# Successive substitutions in a 73-residue minibinder against a flavin reductase like domain-containing protein

The target is a flavin reductase like domain-containing protein, and the binder is a minibinder of 73 residues.

Target sequence: MSDFKEILAEEIKNNPFGLIGKDWTLITAENEGKVNTMTASWGGLGVMWGKDVAFVVIRPQRYTKEFIDNTDKFSLTFFDEDFRKELSYCGKVSGREEDKISQIGFNIEHLNDTPYFKESKMAIICKKMYSQKLEPQCFIAEGIDGRWYPQKDYHTLYIAEITNVLVKED

Starting binder sequence: QKKLTSFEKFVAALNKFLERLADDIEENGEISKEAIFAYAKKYFPDGEFGDISAESQYDAFYKRAKELLKERQ

The predicted pose of the binder on its target:
């Protein structure tokens, strides 16, 4: 039996600013039987097109972008602070050069063909609805382009339906 | 003759950085965000932490260094 129970997205009690911006997340996708992950502290949870959605942004050079662009599903996993070193490592090292999931010893499970980590306290299962690369002419506030994109490596925004939310049972 | 894994090498470097940061806080009382970022660049010169904001990293490093100082007592 799974260590997780399923809840509705509207039952998520966590403040998204703390959950994502402070606690971070692992973005995980599978392509052709290979699973890759990366750490992120940018994103959001919301409602759009009549659905509960996640907002995810990925720079063009991230190995994980190749996975997400070639699949319709991915997960966002969240962890308690005991796993902070693992998240720091996954944010530093590219899956192009190392099998970082094997390195940190995380166990992959699947729901609806979507990989997520057994070690997480919460897993959000996502199905892509929309993607758009940020366009420099669309910045309204001054200084964003220069500060965050000096190499012109604009993020792609993904908007994805939240299809399942798994929370680890206590 | 076991070699350290890539993850173990990363953890060792991170711990060394945190110990140095704790030493500077103990000696000088406080340390600025800019100084913490400069230390991070020194110990992790390739050092992007994915799409992790510098502010989130600064807070994590400072908090962990303060915990190390408490453990020394």
């Amino acid at each position: 039996m799974s260590d997780f129970k399923e809840i509705l997205a509207e039952e998520i009690k966590n403040n998204p600013f703390g959950l994502i911006g402070k606690d971070w997340t692992l973005i995980t996708a599978e392509n052709e039987g290979k699973v890759n992950t990366m750490t992120a502290s940018w994103g959001g949870l919301g409602v759009m097109w009549g659905k509960d959605v996640a907002f995810v942004v990925i720079r063009p050079q991230r190995y994980t972008k190749e996975f997400i662009d070639n699949t319709d599903k991915f997960s966002l996993t969240f962890f308690d602070e005991d796993f902070r070193k693992e998240l720091s490592y996954c944010g530093k090292v590219s899956g192009r050069e190392e099998d970082k999931i094997s390195q940190i010893g995380f166990n992959i499970e699947h729901l609806n063909d979507t990989p997520y980590f057994k070690e997480s306290k919460m897993a959000i299962i996502c199905k892509k609805m929309y993607s758009q690369k940020l366009e420099p002419q669309c910045f309204i506030a001054e200084g964003i382009d220069g500060r965050w994109y000096p190499q012109k490596d604009y993020h792609t925004l993904y908007i994805a339906e939240i299809t399942n939310v798994l929370v680890k049972e206590d | 003759q076991k070699k350290l894994t890539s993850f173990e090498k990363f953890v060792a470097a991170l711990n060394k950085f945190l110990e140095r940061l704790a030493d500077d806080i103990e000696e000088n009382g406080e340390i600025s965000k800019e100084a913490i970022f400069a230390y991070a660049k020194k110990y992790f010169p390739d050092g992007e932490f994915g799409d992790i904001s510098a502010e989130s990293q600064y807070d994590a490093f400072y908090k962990r260094a303060k915990e190390l100082l408490k453990e020394r007592q």

All structures, contacts and binding outcomes in this document are computed predictions; none has been measured.

## 1. A54P

The first mutant carries a single substitution, A54P, in the first turn of the binder's helix 3. The starting design serves as the current lead, and in it A54 makes no steady contact with the target. It is A54P that is being evaluated, and the resulting binder is predicted to be a tighter binder of the target than the current lead. P54 now rests against target W148. Nearby, binder G50 gains a backbone hydrogen bond to R62, and S53 comes up against W42. A likely reason is that proline offers more nonpolar surface to the tryptophan ring than alanine does. A54P is carried forward.

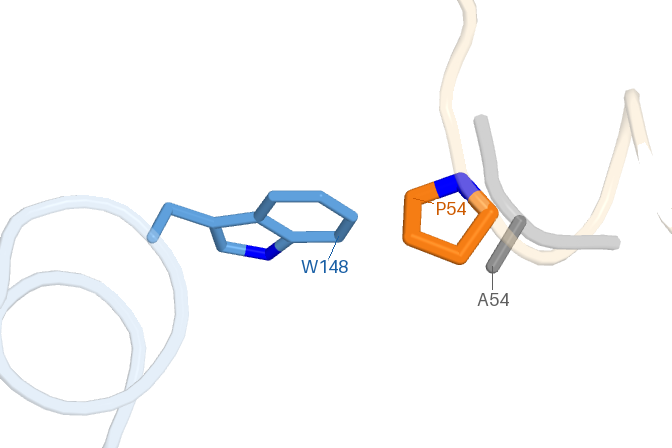
Close-up of A54P near target W148, with the old side chain in gray, the new one in orange and the target's residues in blue. Throughout, dashed lines are the polar contacts of just the one model drawn; the discussion ignores those that don't recur across predictions.

## 2. D46K, D51N and E55K

Three acidic binder residues change together. D46, in the loop after helix 2, forms a salt bridge with target K92. D51, further along that loop, pairs with R62, contacts M38 and A40, and shares a backbone-to-backbone hydrogen bond with S41. E55, in helix 3, forms a salt bridge with R147. Flag on D46K, D51N and E55K: a large predicted loss of affinity. The model no longer settles on a trustworthy bound arrangement, so no new contacts can be read. The plausible cause is charge: two acids facing basic target residues become lysines, and the third becomes neutral. The shares of the three cannot be separated. The current lead stays as it was.

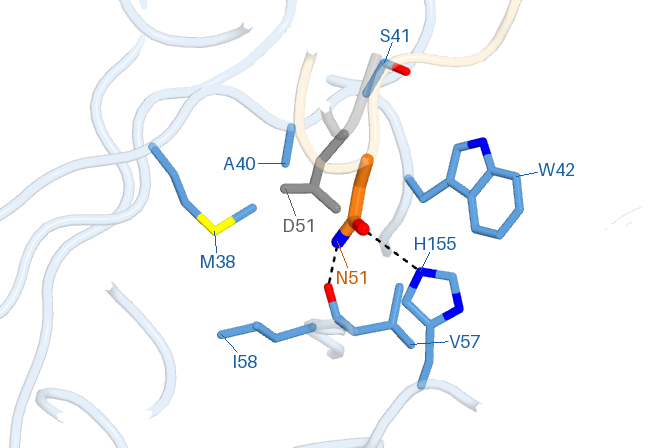
Close-up of D51N, with target residues including M38, A40, S41 and W42.

## 3. V11S

V11 lies in helix 1 of the binder, where its side chain sits against target K85. The substitution V11S replaces it with a smaller, polar residue. The model says V11S leaves the predicted interface about as strong as before. S11 makes only marginal contact with K85, which suggests that the valine's contact with this charged residue contributes little. The substitution is not carried forward, and the current lead keeps V11.

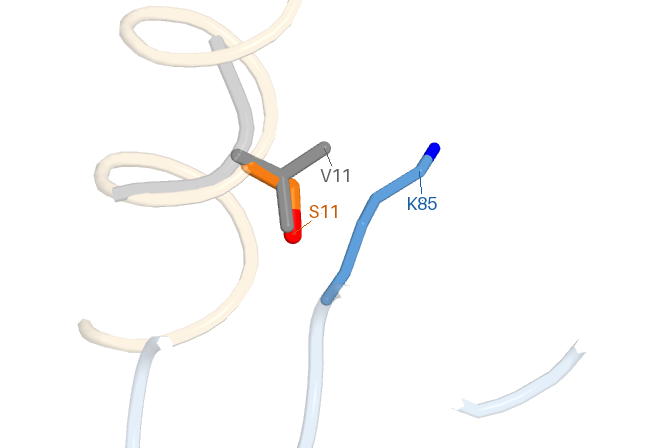
Close-up of V11S beside target K85.

## 4. E48N, A60S and F61W

This mutant combines a loop substitution, E48N, with two in helix 3, A60S and F61W. E48 has only a marginal contact with target K92, A60 packs against W24, and F61 has no steady target contact. From what the model says, the combination likely enhances binding. N48 is as marginal as its predecessor, and W61 still finds no steady partner. S60 keeps its place against W24 and adds a hydrogen bond to R84. Elsewhere, G50 loses its backbone hydrogen bond to R62, and D51 loses its packing on A40 and R62. The new polar contact at S60 may contribute, but no mutant isolates it. All three substitutions join the current lead.

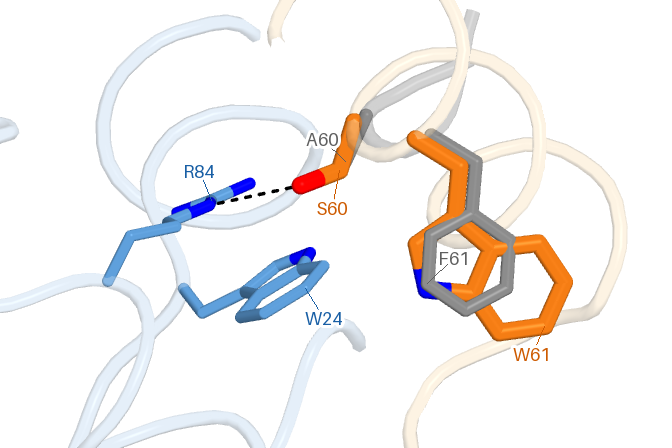
Close-up of A60S and F61W, with target residues W24 and R84.

## 5. F7L and F10Q

Two phenylalanines of helix 1 are replaced. F7 packs among target residues K85, E86, Y89, Q103 and I104, while its backbone hydrogen-bonds to Q103. F10, one turn on, covers S88, Y89 and K92. Once the F7L and F10Q mutant is considered, binding is expected to decrease greatly relative to the current lead. The predicted complex loses its definition, and the contacts of L7 and Q10 cannot be assigned. The probable reason is the loss of aromatic surface at both positions, though the pair is tested only together. Neither substitution is kept.

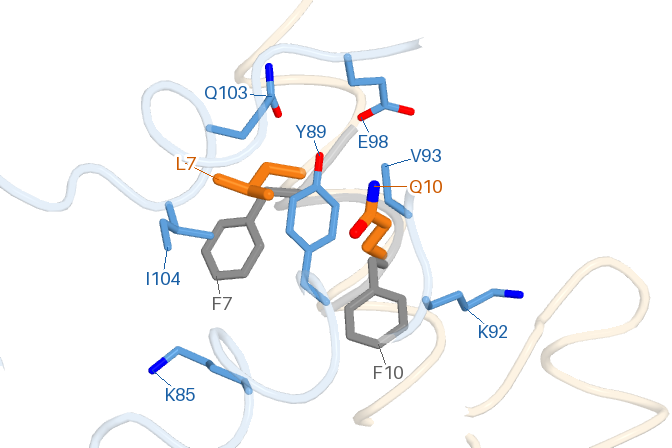
Close-up of F7L and F10Q, the mutant laid onto the earlier design's pose, with target residues including K85, Y89, K92, Q103 and I104.

## 6. V11S, N15D and Q57L

V11S returns, now with N15D in helix 1 and Q57L in helix 3. In the current lead V11 packs against target K85, N15 has no steady target contact, and Q57 makes slight contact with W24 and S88. Scoring V11S, N15D and Q57L suggests better predicted binding to the target. S11 hydrogen-bonds to K85, D15 forms a salt bridge with the same lysine, and L57 packs on W24. Since V11S alone is close to neutral in an earlier background, the gain plausibly owes more to the opposite charge at 15, the nonpolar side chain at 57, or the combination. All three are carried forward.

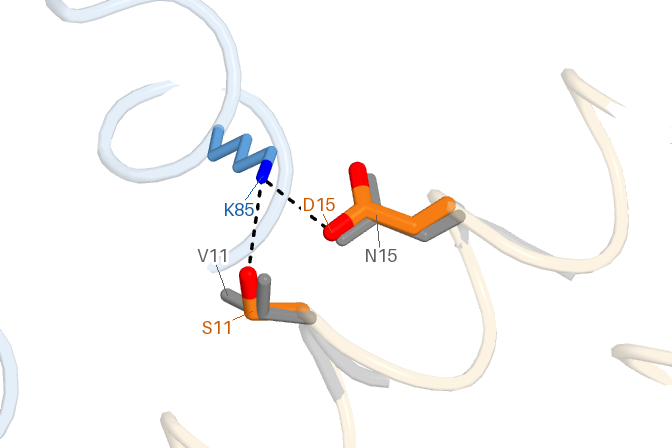
Close-up of V11S and N15D around target K85.

## 7. S56D and S60F

Both substitutions replace serines on helix 3. The side chain of S56 hydrogen-bonds to the backbone of target G21 and to W24; S60 packs on W24 and hydrogen-bonds to R84. It is S56D with S60F that is being evaluated, and the resulting binder is predicted to be a looser binder of the target than the current lead. D56 packs on W24 and S41 and hydrogen-bonds to S41, while F60 lies against W24 and R84. S6 and D51 gain packing on Y89 and A40, but L57 loses its contact with W24. The larger side chains may crowd this area, at the cost of the serines' hydrogen bonds. The current lead is unchanged.

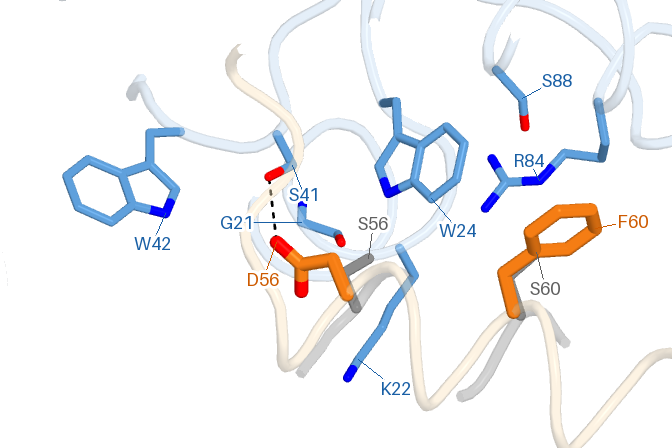
Close-up of S56D and S60F, with target residues including G21, W24, S41 and R84.

## 8. F44N, S60N and K63R

F44, at the end of helix 2, packs on target K92. In helix 3, S60 contacts W24 and R84, and K63 forms a salt bridge with E81. The mutant carries F44N, S60N and K63R. Flag on this combination: a plain predicted loss of affinity. N44 hydrogen-bonds to K92, N60 retains both of its predecessor's contacts, and R63 keeps the salt bridge with E81. However, R63 also comes close to R84, and this proximity of like charges may be unfavorable. The contacts do not settle which substitution is responsible, and none is kept.

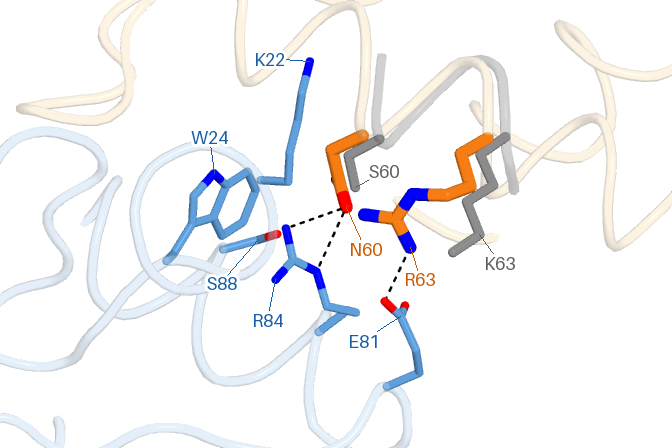
Close-up of S60N and K63R, with target residues including W24, E81 and R84.

## 9. D51K

D51 is tested alone. In the current lead it forms salt bridges with target R59 and R62, packs on M38 and R62, and makes backbone hydrogen bonds to S41. D51K reverses its charge. The model says D51K severely weakens the predicted interface with the target. The binder shifts in its pose, and K51 has no steady target contact. D46 loses its salt bridge with K92, N48 its backbone hydrogen bond to K92, and G50 its backbone pairing with G91. Repulsion between the lysine and the target's arginines is the likely reason. D51 remains in the current lead.

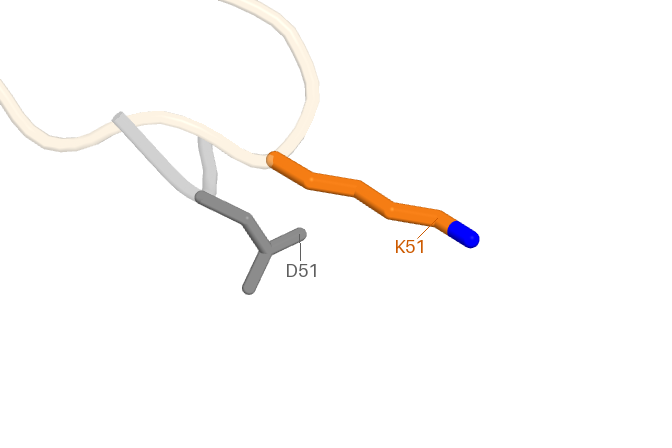
Close-up of D51K, the old binder laid onto the new pose, with no target residue close enough to be drawn.

## 10. A35Q and P45N

A35 lies in helix 2 and P45 in the loop that follows it; neither has a steady contact with the target. The mutant combines A35Q and P45N. From what the model says, the pair likely enhances binding. Q35 and N45 make no steady target contact either. Near position 45, F44 exchanges its side-chain packing on K92 for a backbone hydrogen bond to the same residue, F49 packs on S88, and D51 regains A40. These shifts may reflect an adjustment of the loop, but the contacts do not directly explain the result. Both substitutions enter the current lead.

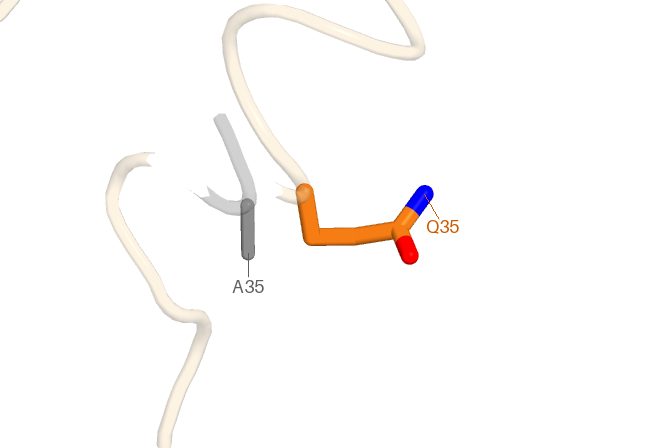
Close-up of A35Q, with no target residue close enough to be drawn.

## 11. F7H, P54W and E55R

This mutant alters one helix 1 residue and two at the start of helix 3. F7 packs on target K85, E86, Y89, Q103 and I104, P54 rests on W148, and E55 pairs with R147. Once F7H, P54W and E55R are considered together, binding is expected to decrease greatly relative to the current lead. H7 retains Y89, Q103 and I104 and adds a side-chain hydrogen bond to the backbone of Q103, but it loses K85 and E86. W54 and R55 have no steady target contact. S56 gains packing on W24, while S6 loses its hydrogen bond to Y89. At position 55, a positive side chain cannot replace the salt bridge with R147, which probably contributes. The mutant is set aside.

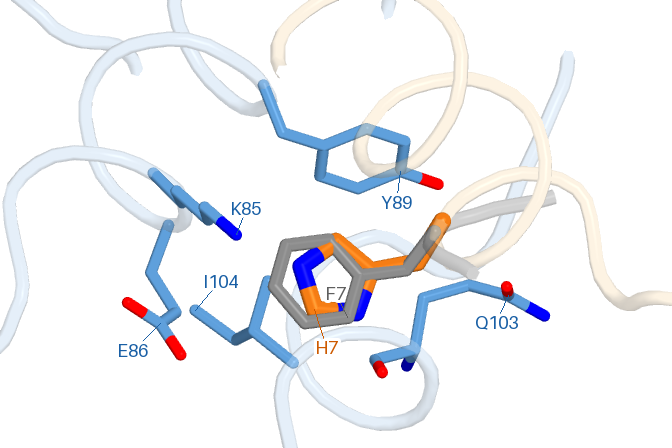
Close-up of F7H, with target residues K85, E86, Y89, Q103 and I104.

## 12. I52N

I52 sits in the binder's loop just before helix 3 and packs on target W24 and T39. I52N is the only substitution here. Scoring I52N suggests much poorer predicted binding to the target. N52 still packs on W24 but loses T39. D51 gains a salt bridge with R59 but gives up A40 and its backbone-to-backbone hydrogen bond with S41, and F44 loses its backbone hydrogen bond to K92. A polar side chain is probably a poor substitute for isoleucine's nonpolar surface here. I52 is retained.

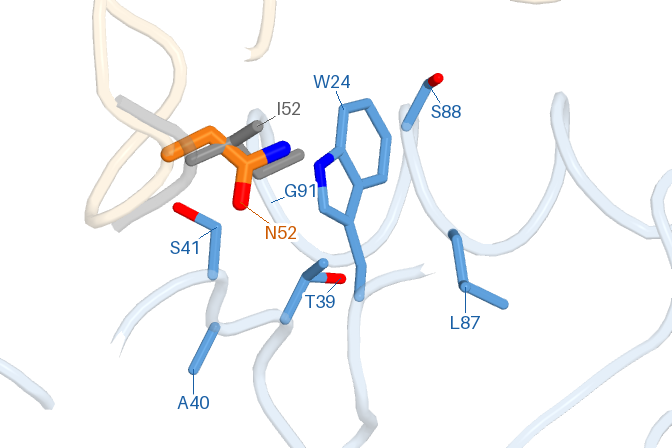
Close-up of I52N, with target residues including W24, T39, S41 and G91.

## 13. F44Y, S56R and L57F

F44 makes a backbone hydrogen bond to target K92, S56 hydrogen-bonds to the G21 backbone and to W24, and L57 packs on W24. It is F44Y, S56R and L57F that are being evaluated, and the resulting mutant is predicted to be a far looser binder of the target than the current lead. Y44 has only marginal contact with S88, and R56 has similarly slight contact with F17, G21 and K22. F57 does keep W24. D51 gains contacts with W42 and R59, but S6, N48 and F49 lose theirs with Y89, K92 and S88. The bulky, positive arginine near K22 is a plausible contributor, though not an isolated one. The current lead stands.

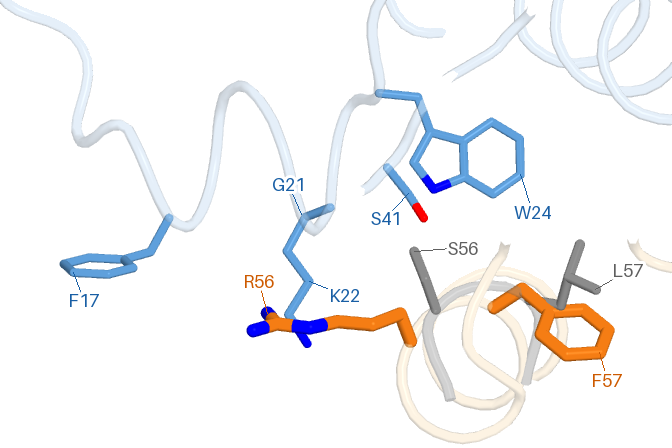
Close-up of S56R and L57F, with target residues including F17, G21, K22 and W24.

## 14. F10Y, D46E and S60N

F10 packs on target S88, Y89 and K92, D46 forms a salt bridge with K92, and S60 contacts W24 and R84. The mutant carries F10Y, D46E and S60N. Flag on the combination: a plain predicted loss of affinity. Y10 keeps all of the phenylalanine's contacts and adds a hydrogen bond to S88, and N60 again matches the serine. E46 makes a backbone hydrogen bond to K92 but no longer the salt bridge, the one clear loss and so a possible reason. None of the three is carried forward.

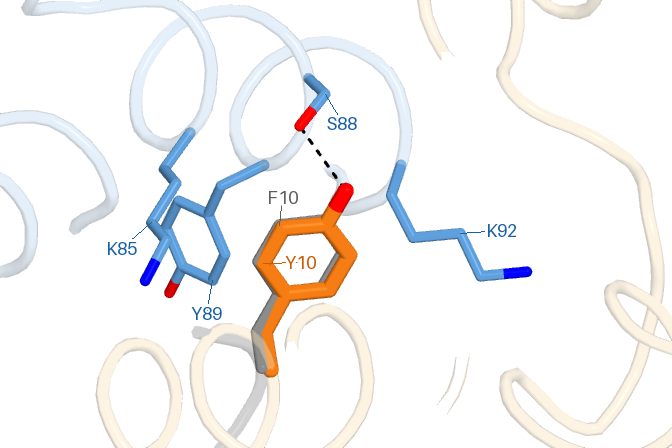
Close-up of F10Y, with target residues K85, S88, Y89 and K92.

## 15. F10L, L14R and K63Y

In helix 1, F10 covers target S88, Y89 and K92, and L14 packs on K85; in helix 3, K63 pairs with E81. The substitutions are F10L, L14R and K63Y. The model says this combination severely weakens the predicted interface with the target. L10 retains Y89 and K92 but not S88, R14 only grazes R84, K85 and S88, and Y63 has no steady target contact. S6, S11 and F44 also lose their hydrogen bonds to Y89, K85 and K92. Placing an arginine beside R84 and K85 is likely unfavorable, although the three effects are not separated. The current lead is unchanged.

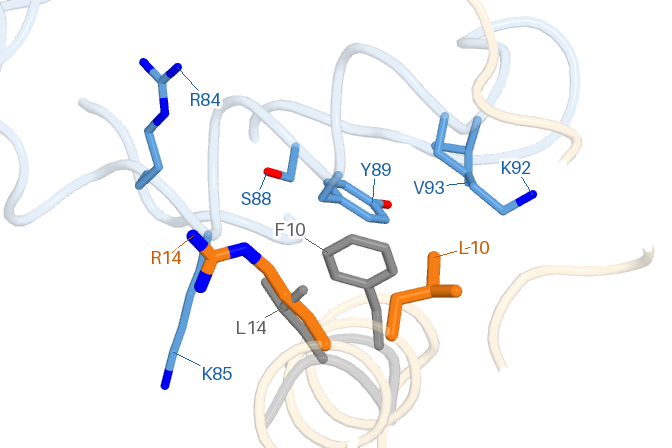
Close-up of F10L and L14R, with target residues including R84, K85, S88, Y89 and K92.

## 16. D51W

D51 is again changed alone, this time to tryptophan. In the current lead it forms a salt bridge with target R62, packs on M38 and A40, and makes backbone hydrogen bonds to S41. From what the model says, D51W likely diminishes binding by a large margin. W51 packs on M38, T39, R62 and G91, and I52 also reaches G91. The salt bridge and the bonds to S41 disappear, as do the contacts of F44 with K92, F49 with S88 and G50 with G91. The added aromatic surface apparently does not compensate for the lost charge and the disturbed loop. D51 is kept.

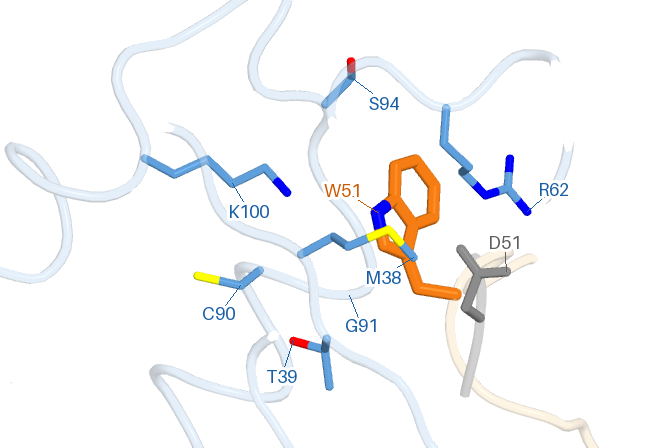
Close-up of D51W, with target residues including M38, T39, R62 and G91.

## 17. S11W, D15E and S53N

S11 hydrogen-bonds to target K85, and D15 forms a salt bridge with it. S53, in the loop, makes a backbone hydrogen bond to S41 and packs on W42. The mutant carries S11W, D15E and S53N. Once it is considered, binding is expected to decrease plainly relative to the current lead. W11 packs on K85, E15 has no steady target contact, and N53 keeps S41 but loses W42. S6 also loses its hydrogen bond to Y89. K85 thus loses both polar partners, and tryptophan's packing may not make up for them. None of the substitutions is kept.

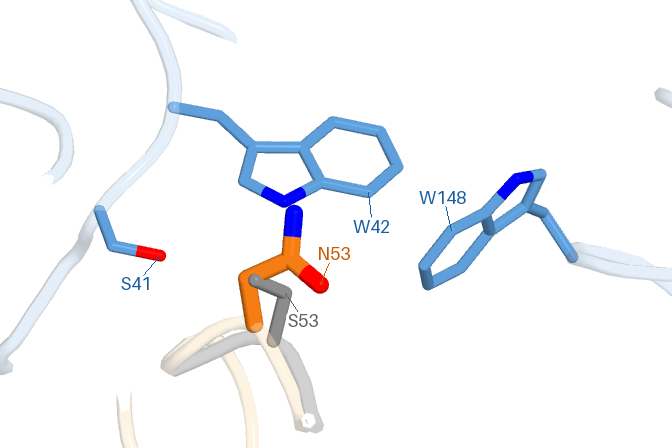
Close-up of S53N, with target residues S41, W42 and W148.

## The final design

The overall best is the mutant from section 10, predicted to bind far better than the starting design. It combines V11S, N15D, A35Q, P45N, E48N, A54P, Q57L, A60S and F61W.

Final binder sequence: QKKLTSFEKFSAALDKFLERLADDIEENGEISKEQIFAYAKKYFNDGNFGDISPESLYDSWYKRAKELLKERQ

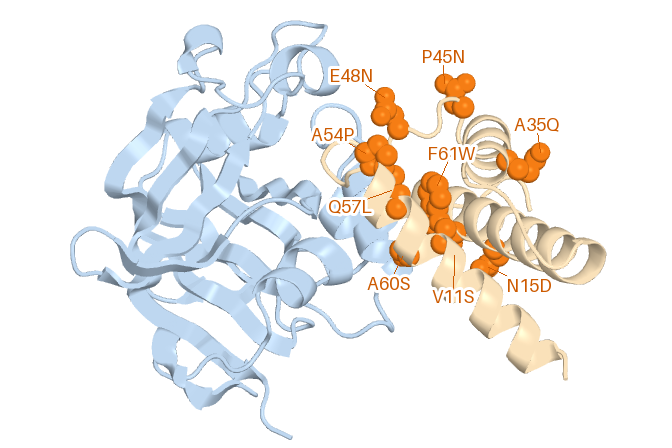
The whole final complex, with the target in pale blue, the binder in pale orange and the side chains that differ from the start as orange spheres.

## What this target wants from a binder

The predictions favor an acidic residue at position 51, facing target R62 with its backbone bonded to S41. This is the best-supported lesson, since lysine and tryptophan each fail there alone. They also favor a nonpolar side chain at 52, against W24 and T39, where asparagine alone costs much.

Other lessons rest on combined substitutions and are less certain. Phenylalanine is favored at 7 and 10, around Y89; tyrosine at 10 keeps the contacts but appears only in a weaker combination. Acids suit 15, 46 and 55, opposite K85, K92 and R147, and the two aspartates lose their salt bridges when lengthened to glutamate. Near W24, the predictions favor serine at 56 and 60 and leucine at 57. Asparagine at 60 preserves the contacts, so its effect is unresolved. Proline at 54, against W148, helps on its own.

What to avoid, above all, is positive charge facing the target's lysines and arginines; K63, opposite E81, is the fitting exception. Bulk is no reliable remedy where a small or charged residue already fits. Finally, the gain from A35Q with P45N shows that predicted improvement can arise without direct contact, for reasons the contacts leave open.